The target was an SRPBCC domain-containing protein from Paeniglutamicibacter. Its site combined helices, strands and loops, with aromatic side chains and several acidic residues.

Target sequence: MIKAHGSLESTADGVRIAIERHTEFDPEDIWEAFTTAAGLAGWVGVLRGSREGGDLSFSMVEDGQESPPEPVQILRCRAPHELAFNTVSEHDTWNLGLEVSGTPGAGKIRFTQDLGPGQDPCSIGPGWEYYLERAIVHLRGGDVATVEWDRYYPALVPVYTPAAG

Starting design, a 72-residue minibinder: MTLYEKMAFLAIAGVKYLEEGASPEEIEKLKKDMREVFKEVEEFLEKNKKGTIFFKFDFKFLKKLYKKLEKL

A model of the two together, with the target as the first chain:
């Protein structure tokens, strides 16, 4: 059984998915992998445009196919430590966060999603666990295709299912 | 339950049946429940034309699981 790196957290406004990874990578390398077009292309998708141009968009890639591009709104950026941003689709807006900390050779990733209406953690949690492992493999110089969806779903669903009342 | 939760719980049951075995009656009941959820998912996607990438992965997994259950 694979063990989750994340969990559900209560916030003042609702529920948050929070996933933490303790790594052997320098914090600056982690930051680059998560915040540049070249970095993101290695594990998750295609970033286009620029913050300065006001036209940032992102397309996730799976099996070599790009999803439709989604506008990206940067809410706060304190390089190389903190990023708060939204991805905006036709039907949904995802509120995402990245915190990078630690020391050289011992970087730490905290990746979050503050859940809005209709955003079900039992699907999204395992999904981010899968993609964050791809980020780790990418940083290690490995082949991200070796990370298999079937290891995370449905195995991690119970971790990301709120306790029933 | 949400549609996401319906897919997830059927997926959990299906994996359990493949790993631990189940009676023919249990397998047929699960397959019937899966077919009902497939209809709901297809209607959802038709109405929205997309789903999130994770929703689509969940559905792809559940369809693959259904085919494995047919071989039992």
């Amino acid at each position: 059984m694979i063990k989750a790196h994340g969990s559900l957290e209560s916030t003042a406004d609702g529920v948050r998915i929070a996933i933490e990874r303790h790594t052997e990578f320098d914090p600056e390398d982690i930051w680059e992998a998560f915040t540049t077009a070249a970095g993101l292309a290695g594990w998750v998708g295609v970033l286009r445009g620029s913050r300065e141009g006001g036209d940032l968009s992102f397309s996730m890639v799976e099996d070599g196919q790009e999803s439709p591009p989604e506008p990206v709104q940067i809410l706060r950026c304190r390089a190389p430590h903190e990023l708060a941003f939204n991805t905006v689709s036709e039907h949904d807006t995802w509120n995402l966060g990245l915190e990078v900390s630690g020391t050289p050779g011992a970087g730490k990733i905290r990746f979050t999603q503050d859940l809005g209406p209709g955003q079900d953690p039992c699907s999204i949690g395992p999904g981010w666990e899968y993609y964050l492992e791809r980020a780790i493999v990418h940083l290690r110089g490995g082949d991200v295709a070796t990370v298999e969806w079937d290891r995370y779903y449905p195995a991690l669903v119970p971790v990301y299912t709120p306790a029933a009342g | 339950m949400t549609l996401y939760e319906k897919m997830a719980f059927l997926a959990i049951a299906g994996v359990k049946y493949l790993e631990e075995g189940a009676s023919p009656e249990e397998i047929e009941k699960l397959k019937k429940d899966m077919r009902e959820v497939f209809k709901e998912v297809e209607e959802f996607l038709e109405k929205n034309k997309k789903g999130t990438i994770f929703f689509k992965f969940d559905f792809k997994f559940l369809k693959k699981l259904y085919k494995k259950l047919e071989k039992l």

The binder's first helix lay along target D120, S123 and Y153 to V157, while its third helix faced target M60, W94, W128, Y131 and W149. All structures and binding outcomes here were computed, and none was measured.

## Round 1

The first variant carried A8I+V15Y+T52F+F54S. Binder A8 had touched target Y153 and V157, V15 target P154, and T52 target W94. Binder F54 had sat in a pocket of target M60, W94, I124, G127, W128, Y131 and W149.

The set was predicted to be severely damaging, and no reliable complex emerged. Serine probably left the pocket empty, although the three enlarged side chains may also have interfered.

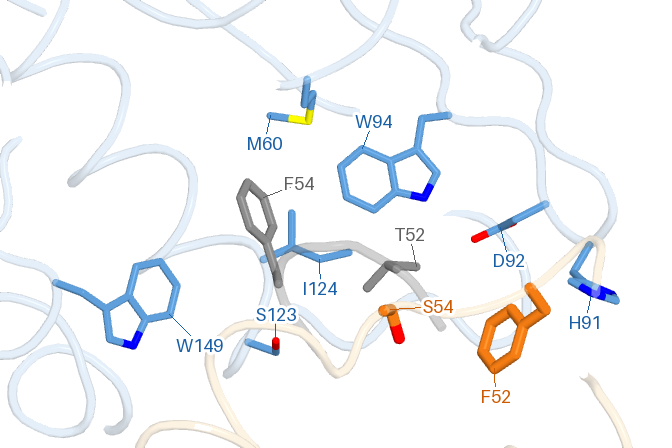
F54S and T52F overlaid on the earlier pose near target M60, W94 and I124, with old side chains gray, new ones orange and target residues blue. These views use one predicted model apiece and draw its polar contacts as dashes; the text follows the consensus of the predictions, so the two can differ.

## Round 2

Next came F9Q+T52R+F61M+K64S. Binder F9 had no regular partner, T52 had met target W94, F61 had covered target D150, Y153 and P154, and K64 had formed a salt bridge with target D150.

By the model, this variant was much less likely to bind. Its placement was uncertain, perhaps because packing and a charge pair were disturbed together.

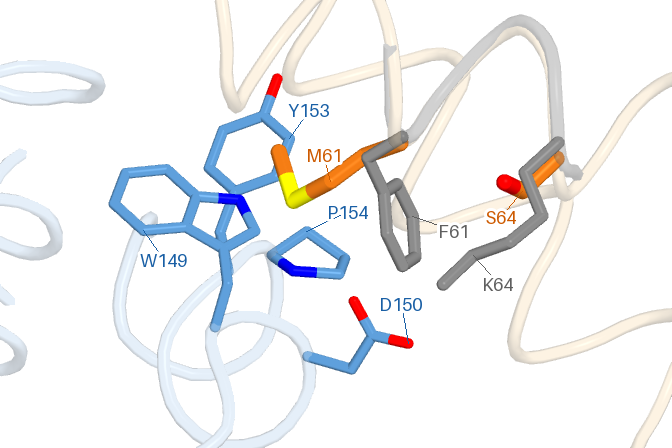
F61M and K64S overlaid on the earlier pose near target D150, Y153 and P154.

## Round 3

I12E+F54Y+F57K+K64Y altered the binder's pocket residue and its bridge to target D150. Binder I12 had rested on target P154 and V157, and F57 on target E62, Y131 and W149.

The predicted damage was large, with no dependable bound arrangement. Charges at two hydrophobic contacts were a plausible cause, since burying a charge strips it of water.

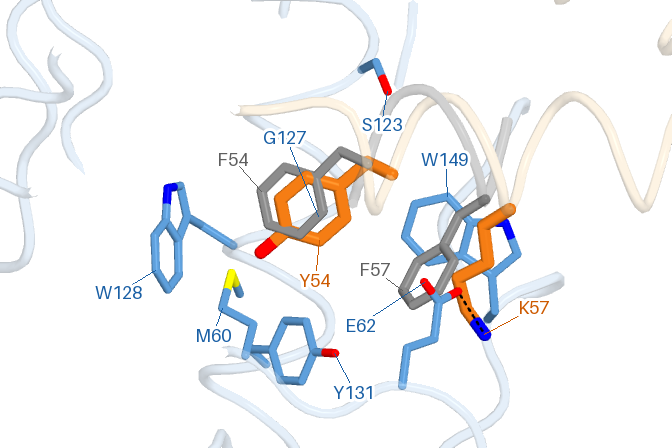
F54Y and F57K beside target E62, W128, Y131 and W149.

## Round 4

In Y4E+M7F+K50F+F57K, binder Y4 had touched target D120 and S123, M7 had grazed target Y153, K50 had met target P68, and F57 had bordered the pocket.

Binding became far less likely, by the model, and the binder could not be placed with confidence. Lysine beside the target's aromatic rings was again a suspect, though not tested alone.

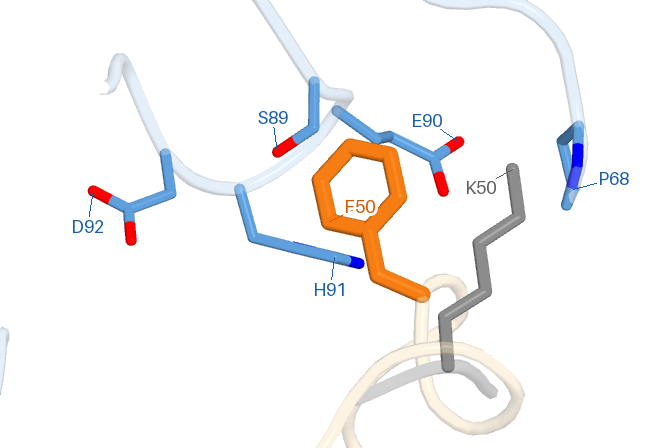
K50F overlaid on the earlier pose near target P68, S89 and H91.

## Round 5

The edits were N48T+K50Y+F57L+K64N. Binder N48 had brushed target H91, while K50, F57 and K64 had engaged the target's P68, pocket rim and D150, respectively.

They were predicted to be tolerated, and the starting design remained the running best. Binder Y50 hydrogen-bonded to target E70 and lay against target S89 and H91. Binder L57 still reached target E62 and W149, while N64 lost the bridge. A smaller hydrophobic residue at 57 thus seemed acceptable, and the bridge dispensable in this combination.

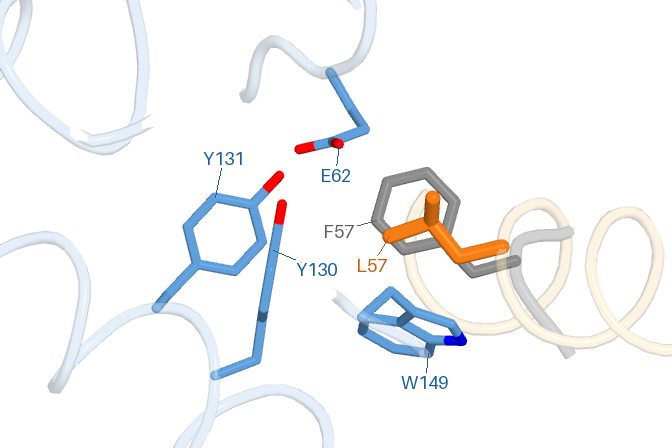
F57L beside target E62, Y131 and W149.

## Round 6

T2D+M7L+D58Q+K60N followed. Binder T2 had hydrogen-bonded to target D120, and D58 to target S123. Binder K60 had paired with target D63, and M7 had skimmed target Y153.

The model made this design much less likely to bind. Binder D2 sat near the like charge of target D120, Q58 hydrogen-bonded to target Y153 instead, and N60 lost the salt bridge. Added negative charge and lost positive charge probably suited those acidic patches poorly.

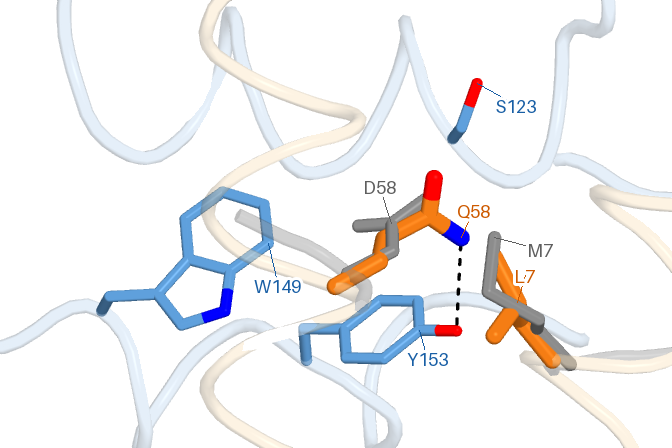
D58Q and M7L beside target S123, W149 and Y153.

## Round 7

With T2S+K50F+F55M+F57K, the binder changed where T2 had bonded to target D120, K50 had touched target P68, F55 had grazed target S123, and F57 had lined the rim.

The combination was predicted to be very damaging and gave no trustworthy complex. F57K had now accompanied three such results, suggesting that the rim disfavored lysine.

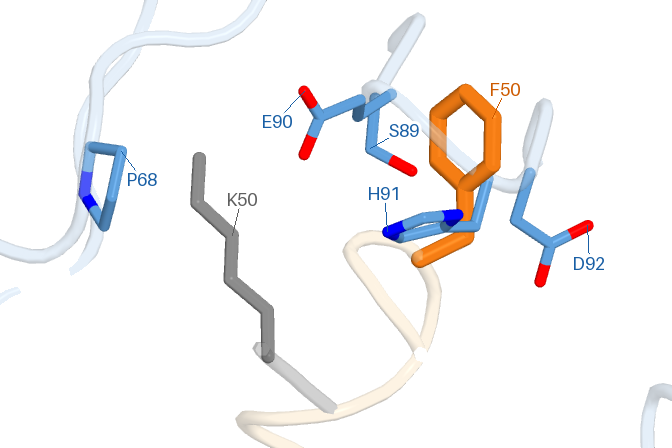
K50F overlaid on the earlier pose beside target P68, E90 and H91.

## Round 8

This round tested Y4L+N48Y+K50A+D58W. Binder Y4 had met target D120 and S123, N48 and K50 had lain by target H91 and P68, and D58 had contacted target S123 and Y153.

The variant was far less likely to bind, by the model. Binder W58 spread across target S123, I124, W149 and Y153, and Y48 leaned on target H91, but A50 made only glancing contacts and F54 lost target W149. The bulky tryptophan may have disturbed neighboring packing despite its added contacts.

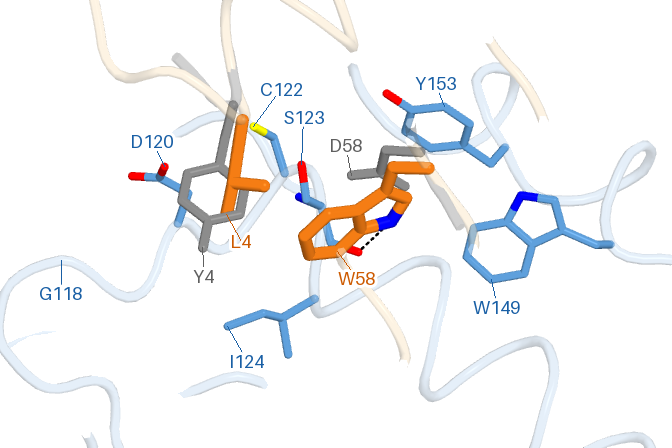
D58W and Y4L beside target D120, S123, I124 and Y153.

## Round 9

M7L+A8I+N48Y+F54A replaced binder M7 and A8 beside target Y153, N48 near target H91, and F54 in the pocket.

Heavy damage was predicted, and the binding geometry was unresolved. Alanine could hardly fill the space of a phenyl ring, and isoleucine may have crowded the close approach to target Y153.

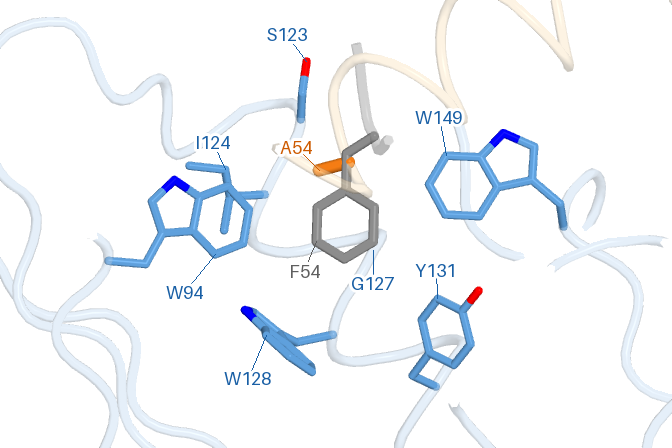
F54A among target W94, I124, W128 and Y131.

## Round 10

Before E5R+F9Y+I12V+F54Y, binder E5 had faced the like charge of target D120 and F9 had lacked a partner. Binder I12 had touched target P154 and V157, and F54 had filled the pocket.

By the model, the result was less likely to bind. Yet binder R5 formed a salt bridge with target D120, and V12 and Y54 kept their predecessors' partners. The contacts did not explain the loss, although burying tyrosine's hydroxyl may have been costly.

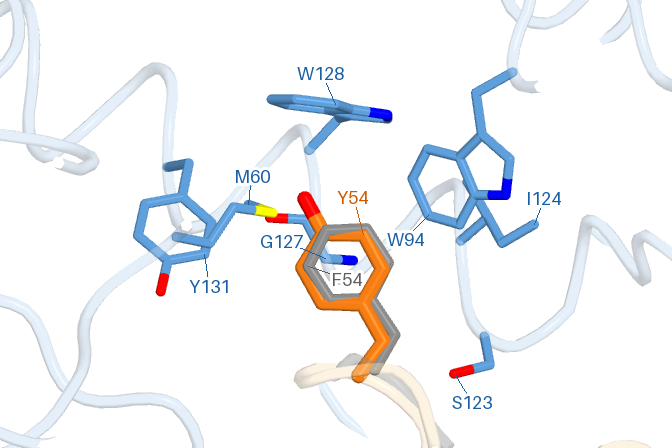
F54Y among target M60, W94, W128 and Y131.

## Round 11

Y4R+N48T+T52I+K60A changed binder Y4 at target D120 and S123, N48 near target H91, T52 on target W94, and K60 opposite target D63.

These edits were predicted to be strongly damaging. Binder R4 hydrogen-bonded to target S123, but I52 left target W94 and A60 had no lasting partner. Those losses probably outweighed the new bond.

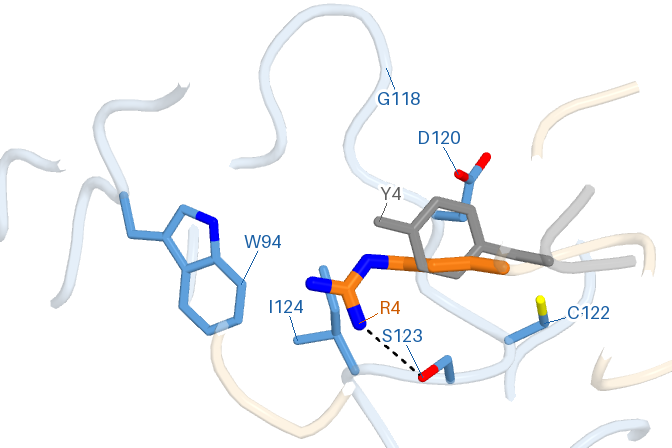
Y4R beside target D120, C122 and S123.

## Round 12

T52L+I53L+F54W+F57N clustered around the pocket. Binder T52 had touched target W94, I53 target M60, F54 the pocket lining, and F57 its rim.

The modelled likelihood of binding fell sharply. Binder W54 retained the pocket contacts, L53 met target M60 and E62, and N57 hydrogen-bonded to target E62, but L52 disengaged. An oversized ring, a polar rim residue or the lost loop contact could each have contributed.

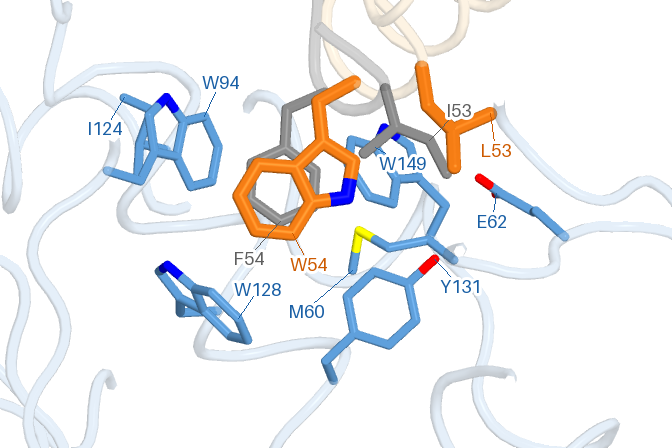
F54W and I53L beside target M60, E62, W94 and W128.

## Round 13

The next set was Y4I+F9V+K50R+K64I. Binder Y4 had contacted target D120 and S123, K50 target P68, and K64 target D150, while F9 had no consistent contact.

This design was much less likely to bind, by the model, which found no convincing placement. The cause remained unclear.

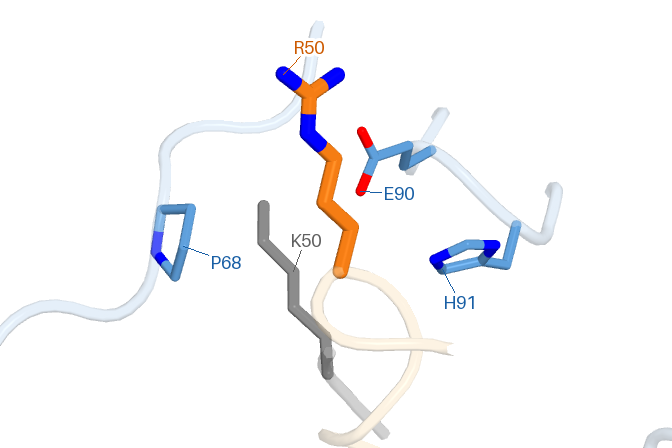
K50R overlaid on the earlier pose near target P68, E90 and H91.

## Round 14

Y4E+E5R+G51K+F57M replaced binder Y4 and E5, both beside target D120, the partnerless loop residue G51, and F57, which had touched target E62, Y131 and W149.

The set was predicted to be advantageous, and all four edits entered the running best. Binder R5 bridged to target D120 and touched target C122, E4 rested on target S123, and M57 kept target E62 and W149. Binder K51 stayed unengaged, while I53 gained target V61.

Turning repulsion into attraction plausibly helped, although E5R had not been enough in round 10, where the pocket residue also changed. Methionine probably preserved the hydrophobic cover of the rim.

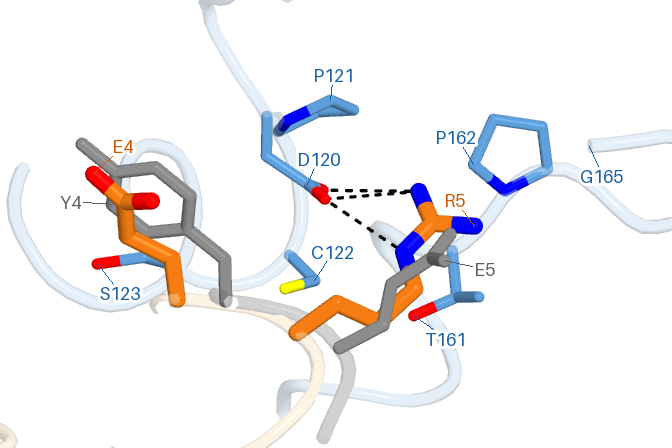
Y4E and E5R beside target D120, C122 and S123.

## Round 15

The new running best received E4Q+R5N+D58M+K64R. Binder E4 and D58 had contacted target S123, while R5 and K64 had bridged to target D120 and D150.

Binding was less likely, by the model. Binder R64 kept its bridge and Q4 met target D120, but N5 only brushed the target and M58 lacked the hydrogen bond to target S123. Losing the polar links at 5 and 58 was a likely reason.

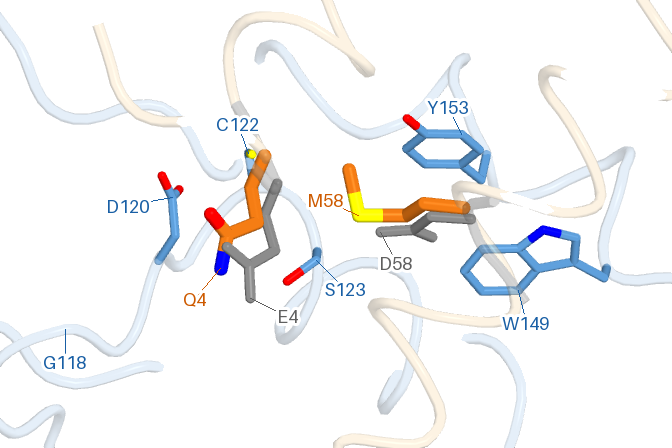
D58M and E4Q beside target D120, S123 and Y153.

## Round 16

A8V+A11I+T52M+F54A edited two binder alanines that had lain against target Y153, along with T52 on target W94 and F54 in the pocket.

The prediction was severe damage, with no well-defined complex. An emptied pocket again offered an explanation, but crowding along the first helix could not be excluded.

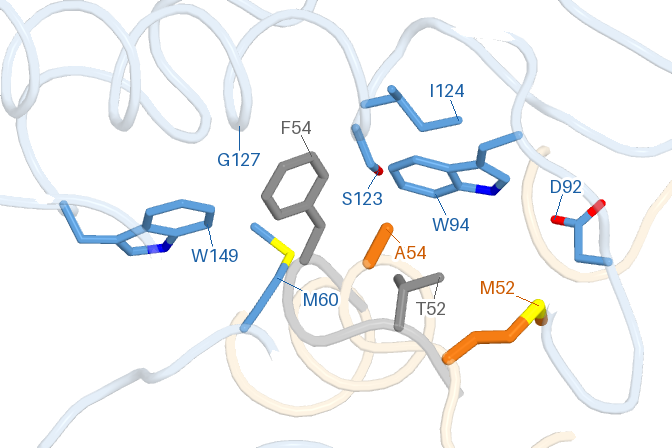
F54A and T52M beside target M60, W94 and I124.

## Round 17

In R5S+K50F+D58E+F61L, binder R5 had bridged to target D120, K50 had touched target P68, and D58 had hydrogen-bonded to target S123. Binder F61 had covered target D150, Y153 and P154.

This variant was more likely to bind, by the model, and became the running best. Binder S5 hydrogen-bonded to target D120, F50 lay on target S67 and P68, E58 kept the bond to target S123, and L61 met target W149, D150 and Y153. Binder M57 gained target Y130 and a backbone hydrogen bond to target W149, which F54 no longer touched, and K60 paired with target E62.

Rearranged packing with polar links preserved probably helped, though no edit was isolated. K50F had also appeared in two heavily damaged variants, showing why an edit cannot be judged from its group alone.

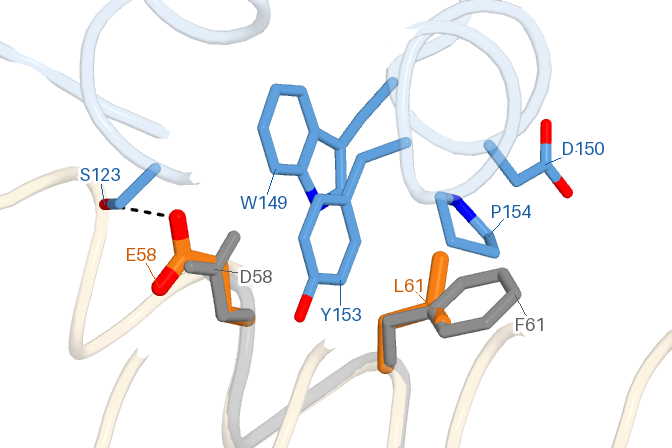
F61L and D58E beside target S123, W149, D150 and Y153.

## What the predictions favored

The overall best came from round 17 and was far more likely to bind than the start, by the model. It carried Y4E+E5S+K50F+G51K+F57M+D58E+F61L.

Final sequence: MTLESKMAFLAIAGVKYLEEGASPEEIEKLKKDMREVFKEVEEFLEKNKFKTIFFKMEFKLLKKLYKKLEKL

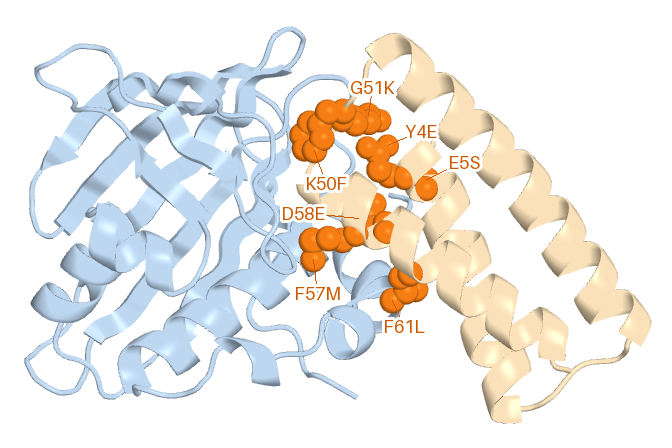
The final complex, with the target pale blue, the binder pale orange and side chains that differ from the start as orange spheres.

The confidently predicted interface centered on binder F54 in the target's aromatic pocket, flanked by binder T52 and I53. The predictions favored a hydrophobic side chain at binder 57 and accommodated leucine at 61 and an aromatic ring at 50. Binder A8, A11, I12 and V15 supplied a nonpolar face against target Y153, P154 and V157.

Around that core, they favored a hydrogen-bond donor or positive charge at binder 5 that reached target D120, a carboxylate at 58 for target S123, and lysine at 60 for target E62 or D63. The bridge from binder K64 seemed less important.

Although the edits always came in groups, the predictions argued against replacing binder F54, enlarging A8 or T52, putting lysine or asparagine at 57, removing the charge at 58 or 60, and placing an acid at 2 beside target D120.